# Designing a small binder for YbeY

The site on the bacterial endoribonuclease YbeY poses a mixed chemical problem. It presents a strand with backbone groups available for hydrogen bonding, several acidic side chains, and aromatic and aliphatic patches. A binder must satisfy the polar groups while covering the nonpolar ones.

Target sequence: MSLFINVSGYKLVENKNITLILDSYLPNNLSTNKVSFDIVFVSKAKIQEMNKKYLNKDSATDVLSFALDQDFQTSSNLDQTINLGDVFICREMAKAKEHEINFLIVHGFLHLIGLDHSSLRQSQKWDKIEKKILTDLVIN

Starting binder, 94 residues: SASSSWLMRLRIRFAGESYVVEAPRGVSAEDRARFLELMQELLEIARNHHRIRLLYVPGGNPSEETLEELAAMAEEFQRVLEEIERLRERVLRQ

Predicted starting complex, target first:
């Protein structure tokens, strides 16, 4: 397994099944490396400030994802660690929107690996993958 | 690929600018490990810089202490870039 998830800002019982499942969805060029991303739990006030500042949305949200703009390639099998970026989660807003934390982690992960749902084709690809991951989480 | 002219290639955006660094093929195991270490250091600096901007400057004026920390990270990023280039120049002369 090449994926690990770092959690800060709140004590969360790690769900090893979500890590194993998300690992299987890493792009092929990442699957032979150590890959990570961070989940940072923040307050409602903080995530509102971030949403306004960085996305120009004057609203509360339960999740924001910020990928590091990077591309690191090797022409051989080198043991390297790649951090994809941060997923910020507000538990208060997740509760208010009735979103499960695992759903938000999946949503953030898809953004970090470069998926997007701004066009019809991209939305269909996103929905298919997201549903498959969420189904895998229920079965496992 | 096995046919590329580089062993490692990193493209990274930092502080509004884009950087590309490459390690050539045919270098010693020691030099290969050093290139990897330096490129991962660039990534770590960029990630920490990005996170600080996201957490500590939203919605308002950043504190002087925050600006000094961000500036220090930018200086460190530049020092690591220079080290990579010096290493690359050294190995290409051989």
């Amino acid at each position: 397994m090449s994926l690990f998830i770092n959690v800060s800002g709140y004590k969360l019982v790690e769900n090893k099944n979500i890590t194993l499942i998300l690992d299987s969805y890493l792009p092929n060029n990442l699957s032979t490396n150590k890959v990570s991303f961070d989940i940072v739990f923040v307050s409602k006030a903080k995530i509102q400030e971030m949403n306004k500042k960085y996305l120009n949305k004057d609203s509360a949200t339960d999740v924001l994802s910020f990928a590091l703009d990077q591309d690191f390639q090797t022409s051989s099998n080198l043991d390297q660690t790649i951090n994809l970026g941060d997923v910020f989660i507000c538990r208060e807003m997740a509760k208010a929107k009735e979103h499960e934390i695992n759903f938000l982690i999946v949503h953030g992960f898809l953004h970090l690996i470069g998926l997007d749902h701004s066009s019809l084709r991209q939305s269909q690809k996103w929905d298919k993958i997201e549903k498959k991951i969420l189904t895998d989480l229920v079965i496992n | 690929s096995a046919s590329s002219s580089w062993l490692m290639r990193l493209r990274i955006r930092f502080a509004g600018e884009s950087y590309v660094v490459e390690a050539p093929r045919g270098v010693s195991a020691e030099d290969r490990a050093r290139f990897l270490e330096l490129m991962q250091e660039l990534l770590e600096i960029a990630r920490n810089h990005h996170r600080i901007r996201l957490l500590y400057v939203p919605g308002g004026n950043p504190s002087e202490e925050t600006l000094e920390e961000l500036a220090a990270m930018a200086e460190e990023f530049q020092r690591v870039l220079e080290e990579i280039e010096r290493l690359r120049e050294r190995v290409l002369r051989q």

All structures and effects on binding described here come from computational prediction, not from measurement. Each trial is compared with the reference, the best design up to that point.

## The paired strands and the surrounding contacts

Trial 1 makes R11M/L36A in the starting binder. Its Arg11 forms a salt bridge with target Asp69 and pairs backbones with Asp71, while its Leu36 rests against target Phe72 and Gln80. With these substitutions, the binder is predicted to grip the target far worse. No reliable bound structure emerges. Losing a charge pair or nonpolar bulk could each be responsible.

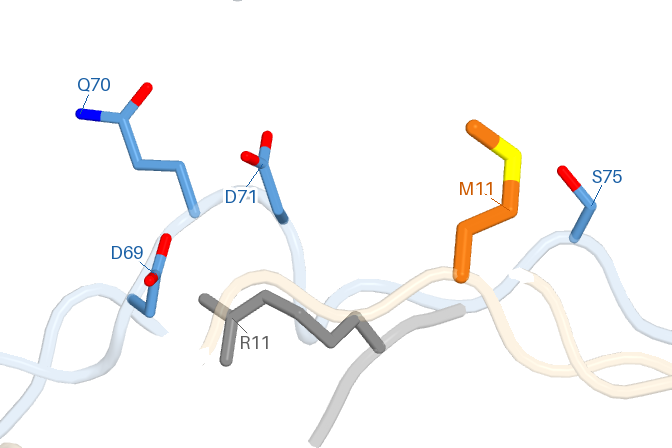
R11M near target Asp69, Gln70, Asp71 and Ser75, with the old side chain gray, the new one orange and target residues blue. Only one of the repeated predictions is pictured each time, with dashes for its possible hydrogen bonds; the discussion ignores those that don't recur across predictions.

Trial 2 is A2Q/R9W. Binder Ala2 has no lasting contact, and Arg9 pairs its backbone with target Gln73. The substitutions make predicted binding much weaker, and the model cannot settle on a placement. A bulky indole might disturb the strand pairing, but its effect is not isolated.

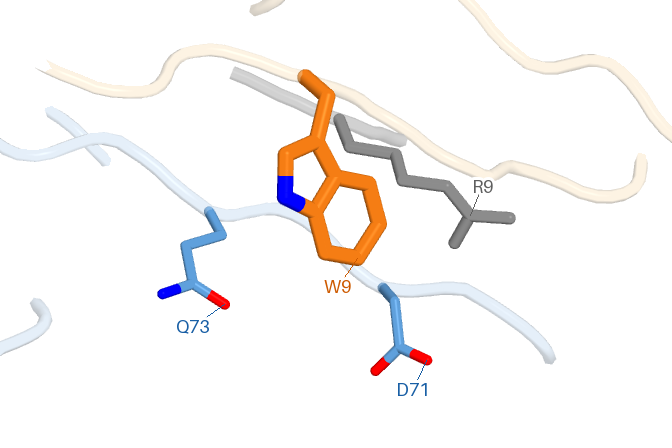
R9W beside target Asp71 and Gln73.

Trial 3 is R13Y alone. Binder Arg13 lies against target Asp69 and shares a backbone hydrogen bond with it. In this mutant, computed binding is greatly diminished, with no dependable pose. Tyrosine can make the same backbone bond, so the acidic neighborhood may prefer a flexible, positive side chain.

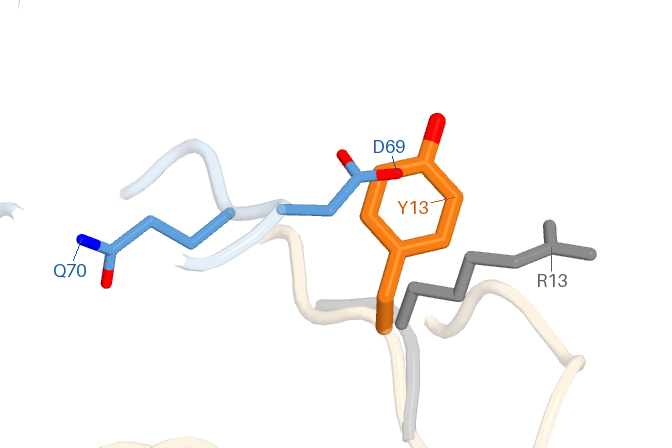
R13Y overlaid on the reference pose, near target Asp69 and Gln70.

Trial 4 introduces R47F/H50Y on the binder's first helix. Arg47 forms a salt bridge with target Asp38 and touches Asn83, and His50 grazes target Phe66 and Ala67. With this pair, the predicted grip is far worse and the docking uncertain. Phenylalanine cannot replace the charge pair, though crowding by tyrosine could also contribute.

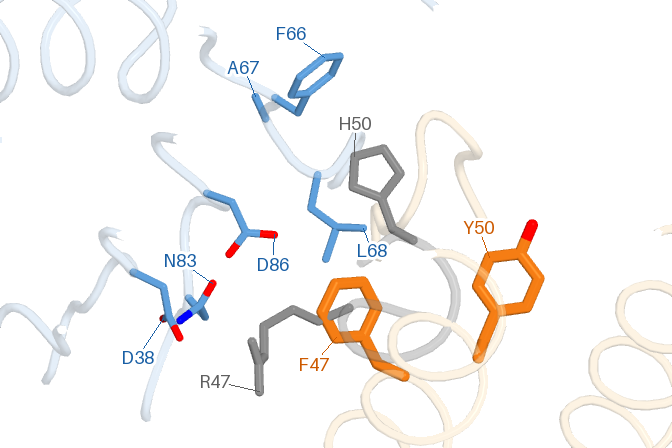
R47F/H50Y overlaid on the reference pose, among target Asp38, Phe66, Ala67, Leu68, Asn83 and Asp86.

Trial 5 is S4A/L10I. Binder Ser4 only brushes target Ser75, while Leu10 sits against target Phe72. These modest changes make the design bind much worse in the model, leaving no trustworthy complex. Isoleucine's branch near the backbone may fit poorly, but the contacts do not explain so large a loss.

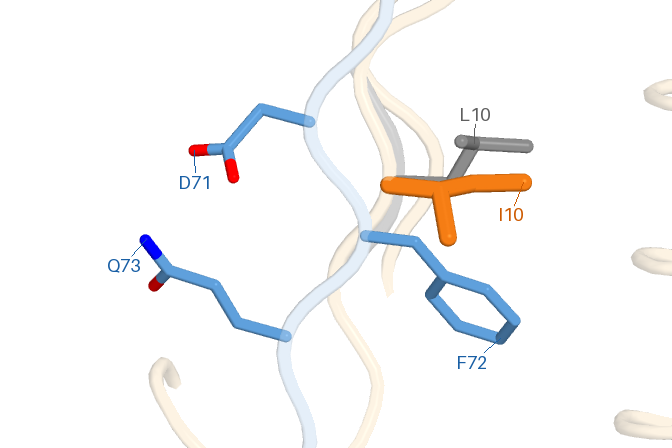
L10I overlaid on the reference pose, beside target Asp71, Phe72 and Gln73.

Trial 6 changes two binder loops with R25I/G59L. Arg25 hydrogen-bonds to target Ser75, and Gly59 makes glancing contact with target Glu49 and Lys53. Predicted binding of the mutant is sharply diminished, and its position is unresolved. Either the lost hydrogen-bond donor or a less flexible loop could account for this.

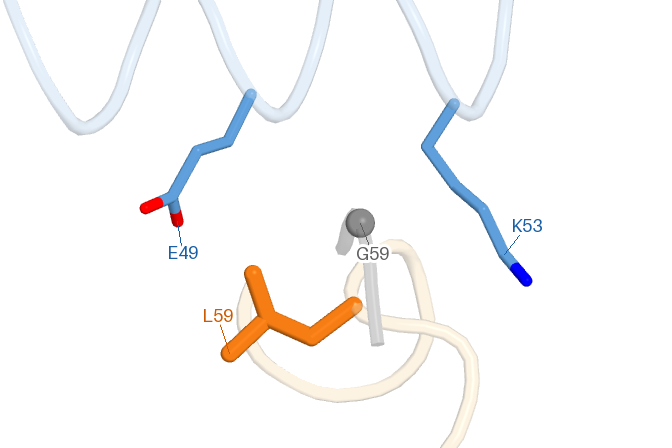
G59L overlaid on the reference pose, near target Glu49 and Lys53.

Trial 7 makes only L36H, replacing the binder leucine that meets target Phe72 and Gln80. With it, the binder is expected to grip far worse, and no credible pose remains. A polar ring probably suits this nonpolar pocket poorly. The starting design is still the reference.

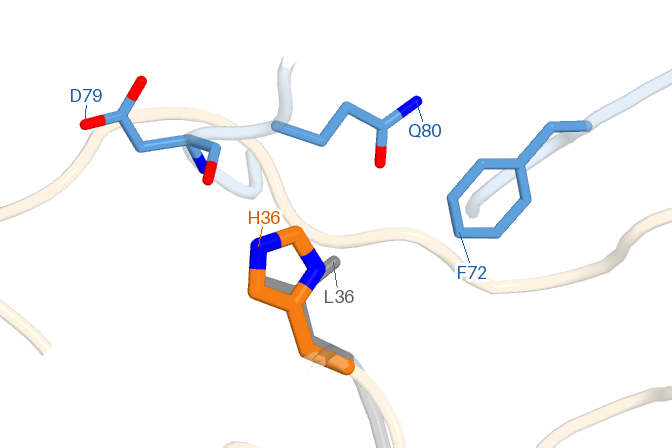
L36H overlaid on the reference pose, near target Phe72, Asp79 and Gln80.

## Along the binder's first helix

Trial 8 is L43M/P58A. Binder Leu43 contacts target Gln70 and Phe72, and Pro58, just past the helix, contacts target Glu49, Met50 and Lys53. The pair improves predicted binding and becomes part of the reference. Met43 keeps leucine's partners, and Ala58 adds target Tyr54 to proline's. Binder Arg11 and Ile12 now reach target Gln70, and Leu7 gains a backbone hydrogen bond to target Thr74. More adaptable residues may let both regions settle closer, though neither substitution can be credited alone.

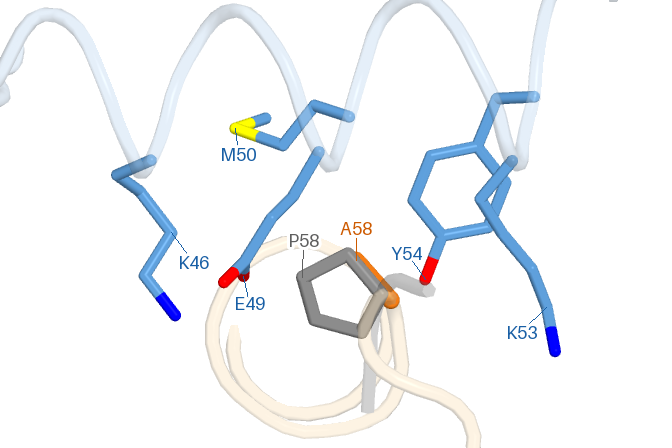
P58A among target Lys46, Glu49, Met50, Lys53 and Tyr54.

Trial 9 applies L36H/M39F to this reference. Binder Leu36 and Met39 both touch target Phe72, with Leu36 also meeting Gln80. The mutant's computed binding is greatly diminished. His36 keeps only Gln80, and Phe39 finds no steady partner. Binder Ser5 picks up target Ser76 and Asn77, but Leu7 loses its hydrogen bonds to target Thr74 and Ser75. Uncovering Phe72 may loosen this end of the strand pairing.

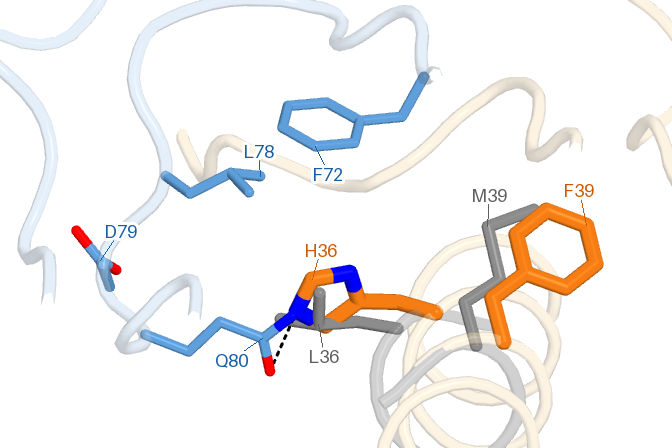
L36H/M39F near target Phe72, Leu78, Asp79 and Gln80.

Trial 10 is L36H/L87I. Binder Leu36 meets target Phe72 and Gln80, while Leu87, on the second helix, has no stable target contact. With these substitutions, the modelled grip is far worse. The binder shifts, His36 merely skims target Leu78, and Ile87 stays clear of the interface. Binder Leu7 again loses its hydrogen bonds. Together with trial 7, this points to histidine as the likely cause.

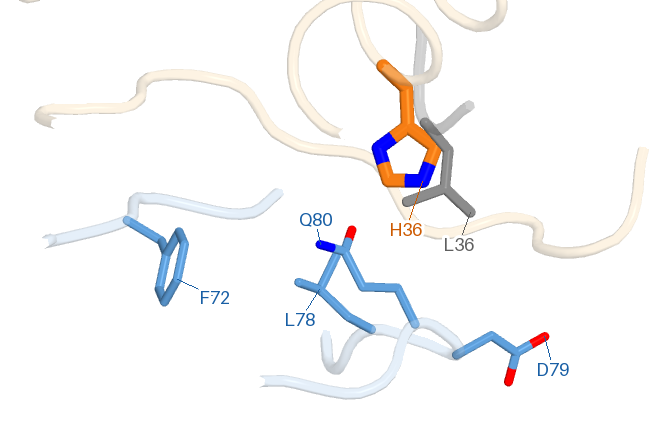
L36H near target Phe72, Leu78, Asp79 and Gln80.

Trial 11 is M39F/H50I. In the reference, binder Met39 touches target Phe72 and His50 rests on target Leu68. The substitutions weaken predicted binding. Phe39 retains its partner, but Ile50 hardly reaches Leu68. Binder Val57 gains a backbone hydrogen bond to target Lys53, while Arg11 loses its salt bridge to target Asp69 and its packing on Gln70 and Asp71. Isoleucine may be too short or too nonpolar here, although it is not tested alone.

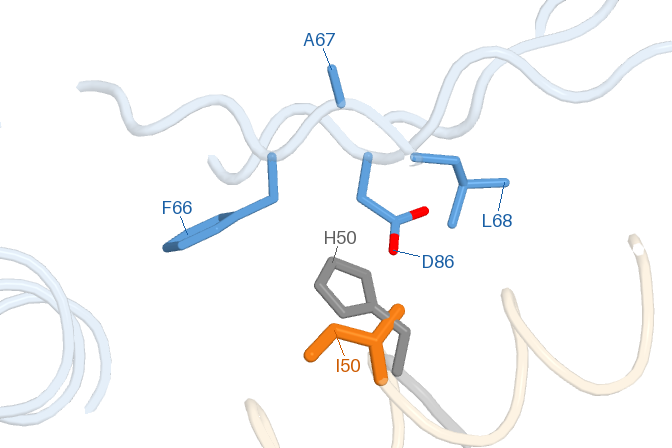
H50I beside target Phe66, Ala67, Leu68 and Asp86.

Trial 12 makes H50Q, again replacing the binder histidine on target Leu68. Computed binding is enhanced, and this mutant becomes the reference. Gln50 keeps the Leu68 contact and adds a hydrogen bond to the backbone of target Phe66. Its flexible chain and amide tip probably let it cover the leucine while reaching a polar group that histidine misses.

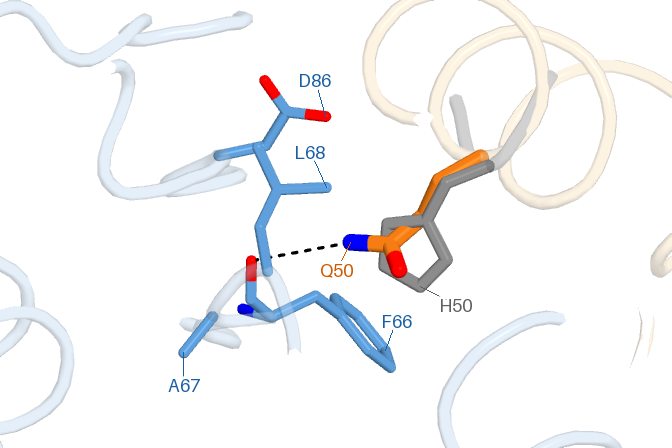
H50Q beside target Phe66, Ala67, Leu68 and Asp86.

Trial 13 is M39F/V57G. Binder Met39 lies against target Phe72, and Val57 lightly touches target Tyr54. With both changes, the binder is predicted to grip better, so both are carried forward. Phe39 contacts Phe72, and the Gly57 backbone hydrogen-bonds to target Lys53, which binder Ala58 no longer touches. Binder Trp6 gains packing on target Gln73 and Thr74, and Met8 on Leu78. Aromatic packing and a freer helix end are both plausible reasons. The losses in trials 9 and 11 may therefore reflect the substitutions that accompany M39F there.

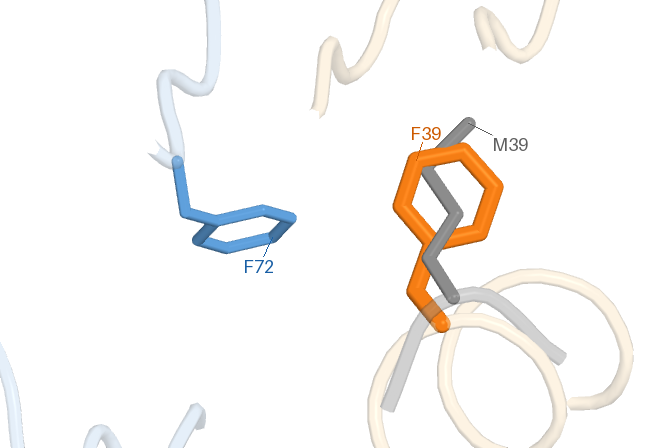
M39F beside target Phe72.

Trial 14 is R53Y/L54Y. Binder Arg53 hydrogen-bonds through its backbone to target Tyr54, and binder Leu54 nestles among target Tyr54, Phe66 and Phe88. The substitutions make the design bind worse in the model. Both tyrosines preserve these contacts, and binder Tyr53 adds packing on target Tyr54. The contacts do not explain the decline, although the aromatic pocket may suit a smaller side chain.

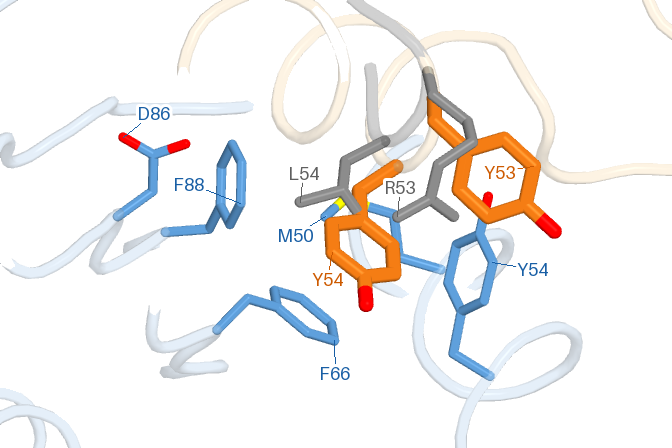
R53Y/L54Y near target Met50, Tyr54, Phe66, Asp86 and Phe88.

## The binder strand facing Asp69 to Phe72

Trial 15 is I12V/R13F. Binder Ile12 touches target Gln70, and Arg13 packs and pairs backbones with target Asp69. Predicted binding of the mutant is diminished. Both new residues keep those contacts, and binder Leu54 and Ala58 gain backbone hydrogen bonds to target Tyr54, but Gln50 loses its bond to target Phe66. As in trial 3, removing a positive charge beside Asp69 may be costly, though valine could share the blame.

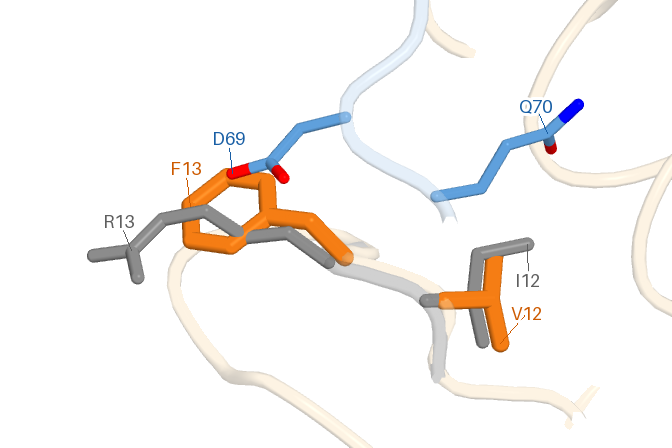
I12V/R13F beside target Asp69 and Gln70.

Trial 16 is L10Y, replacing the binder leucine on target Phe72. With it, the predicted grip is about the same, and the reference stands. Tyr10 contacts target Gln70, Asp71 and Phe72 and hydrogen-bonds to Gln70. However, binder Phe39 leaves Phe72, and Met43 trades Gln70 and Phe72 for target Thr81 and Asn83. The larger ring seems to displace its neighbors, offsetting what it adds.

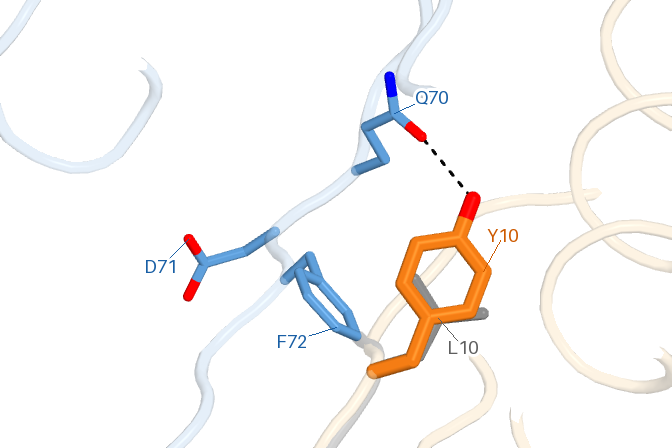
L10Y beside target Gln70, Asp71 and Phe72.

## The resulting interface

The best design comes from trial 13 and carries M39F/L43M/H50Q/V57G/P58A. It is predicted to bind far better than the starting design, with a confidently modelled interface.

Final sequence: SASSSWLMRLRIRFAGESYVVEAPRGVSAEDRARFLELFQELMEIARNHQRIRLLYGAGGNPSEETLEELAAMAEEFQRVLEEIERLRERVLRQ

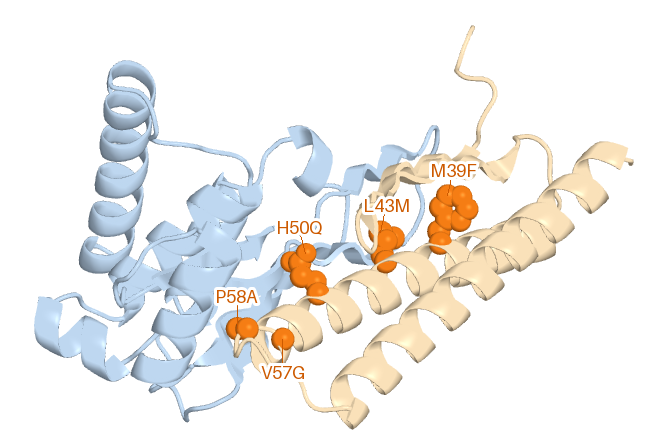
The final complex, with the target pale blue, the binder pale orange and the side chains that differ from the start as orange spheres.

The predictions favor a binder strand, from Leu7 to Arg13, that pairs with the target backbone between Asp69 and Ser75. They favor nonpolar cover for target Phe72 and Leu78, supplied by binder Met8, Leu10, Leu36, Phe39 and Met43. Binder Arg11 and Arg13 face target Asp69, while Arg47 pairs with target Asp38 and Arg51 with Asp38 and Asp86. Of these arginines, only Arg13 is tested alone.

Binder position 50 is best served by glutamine, which covers target Leu68 and bonds to the backbone of Phe66 and Ala67. Binder Leu54 fits among target Tyr54, Phe66 and Phe88, and small residues at binder positions 57 and 58 appear to suit the neighboring target helix.

The predictions argue against histidine at binder position 36 and against exchanging interface arginines for aromatic or other nonpolar residues. They also discourage added bulk that gains contacts only by pushing other side chains away from target Phe72.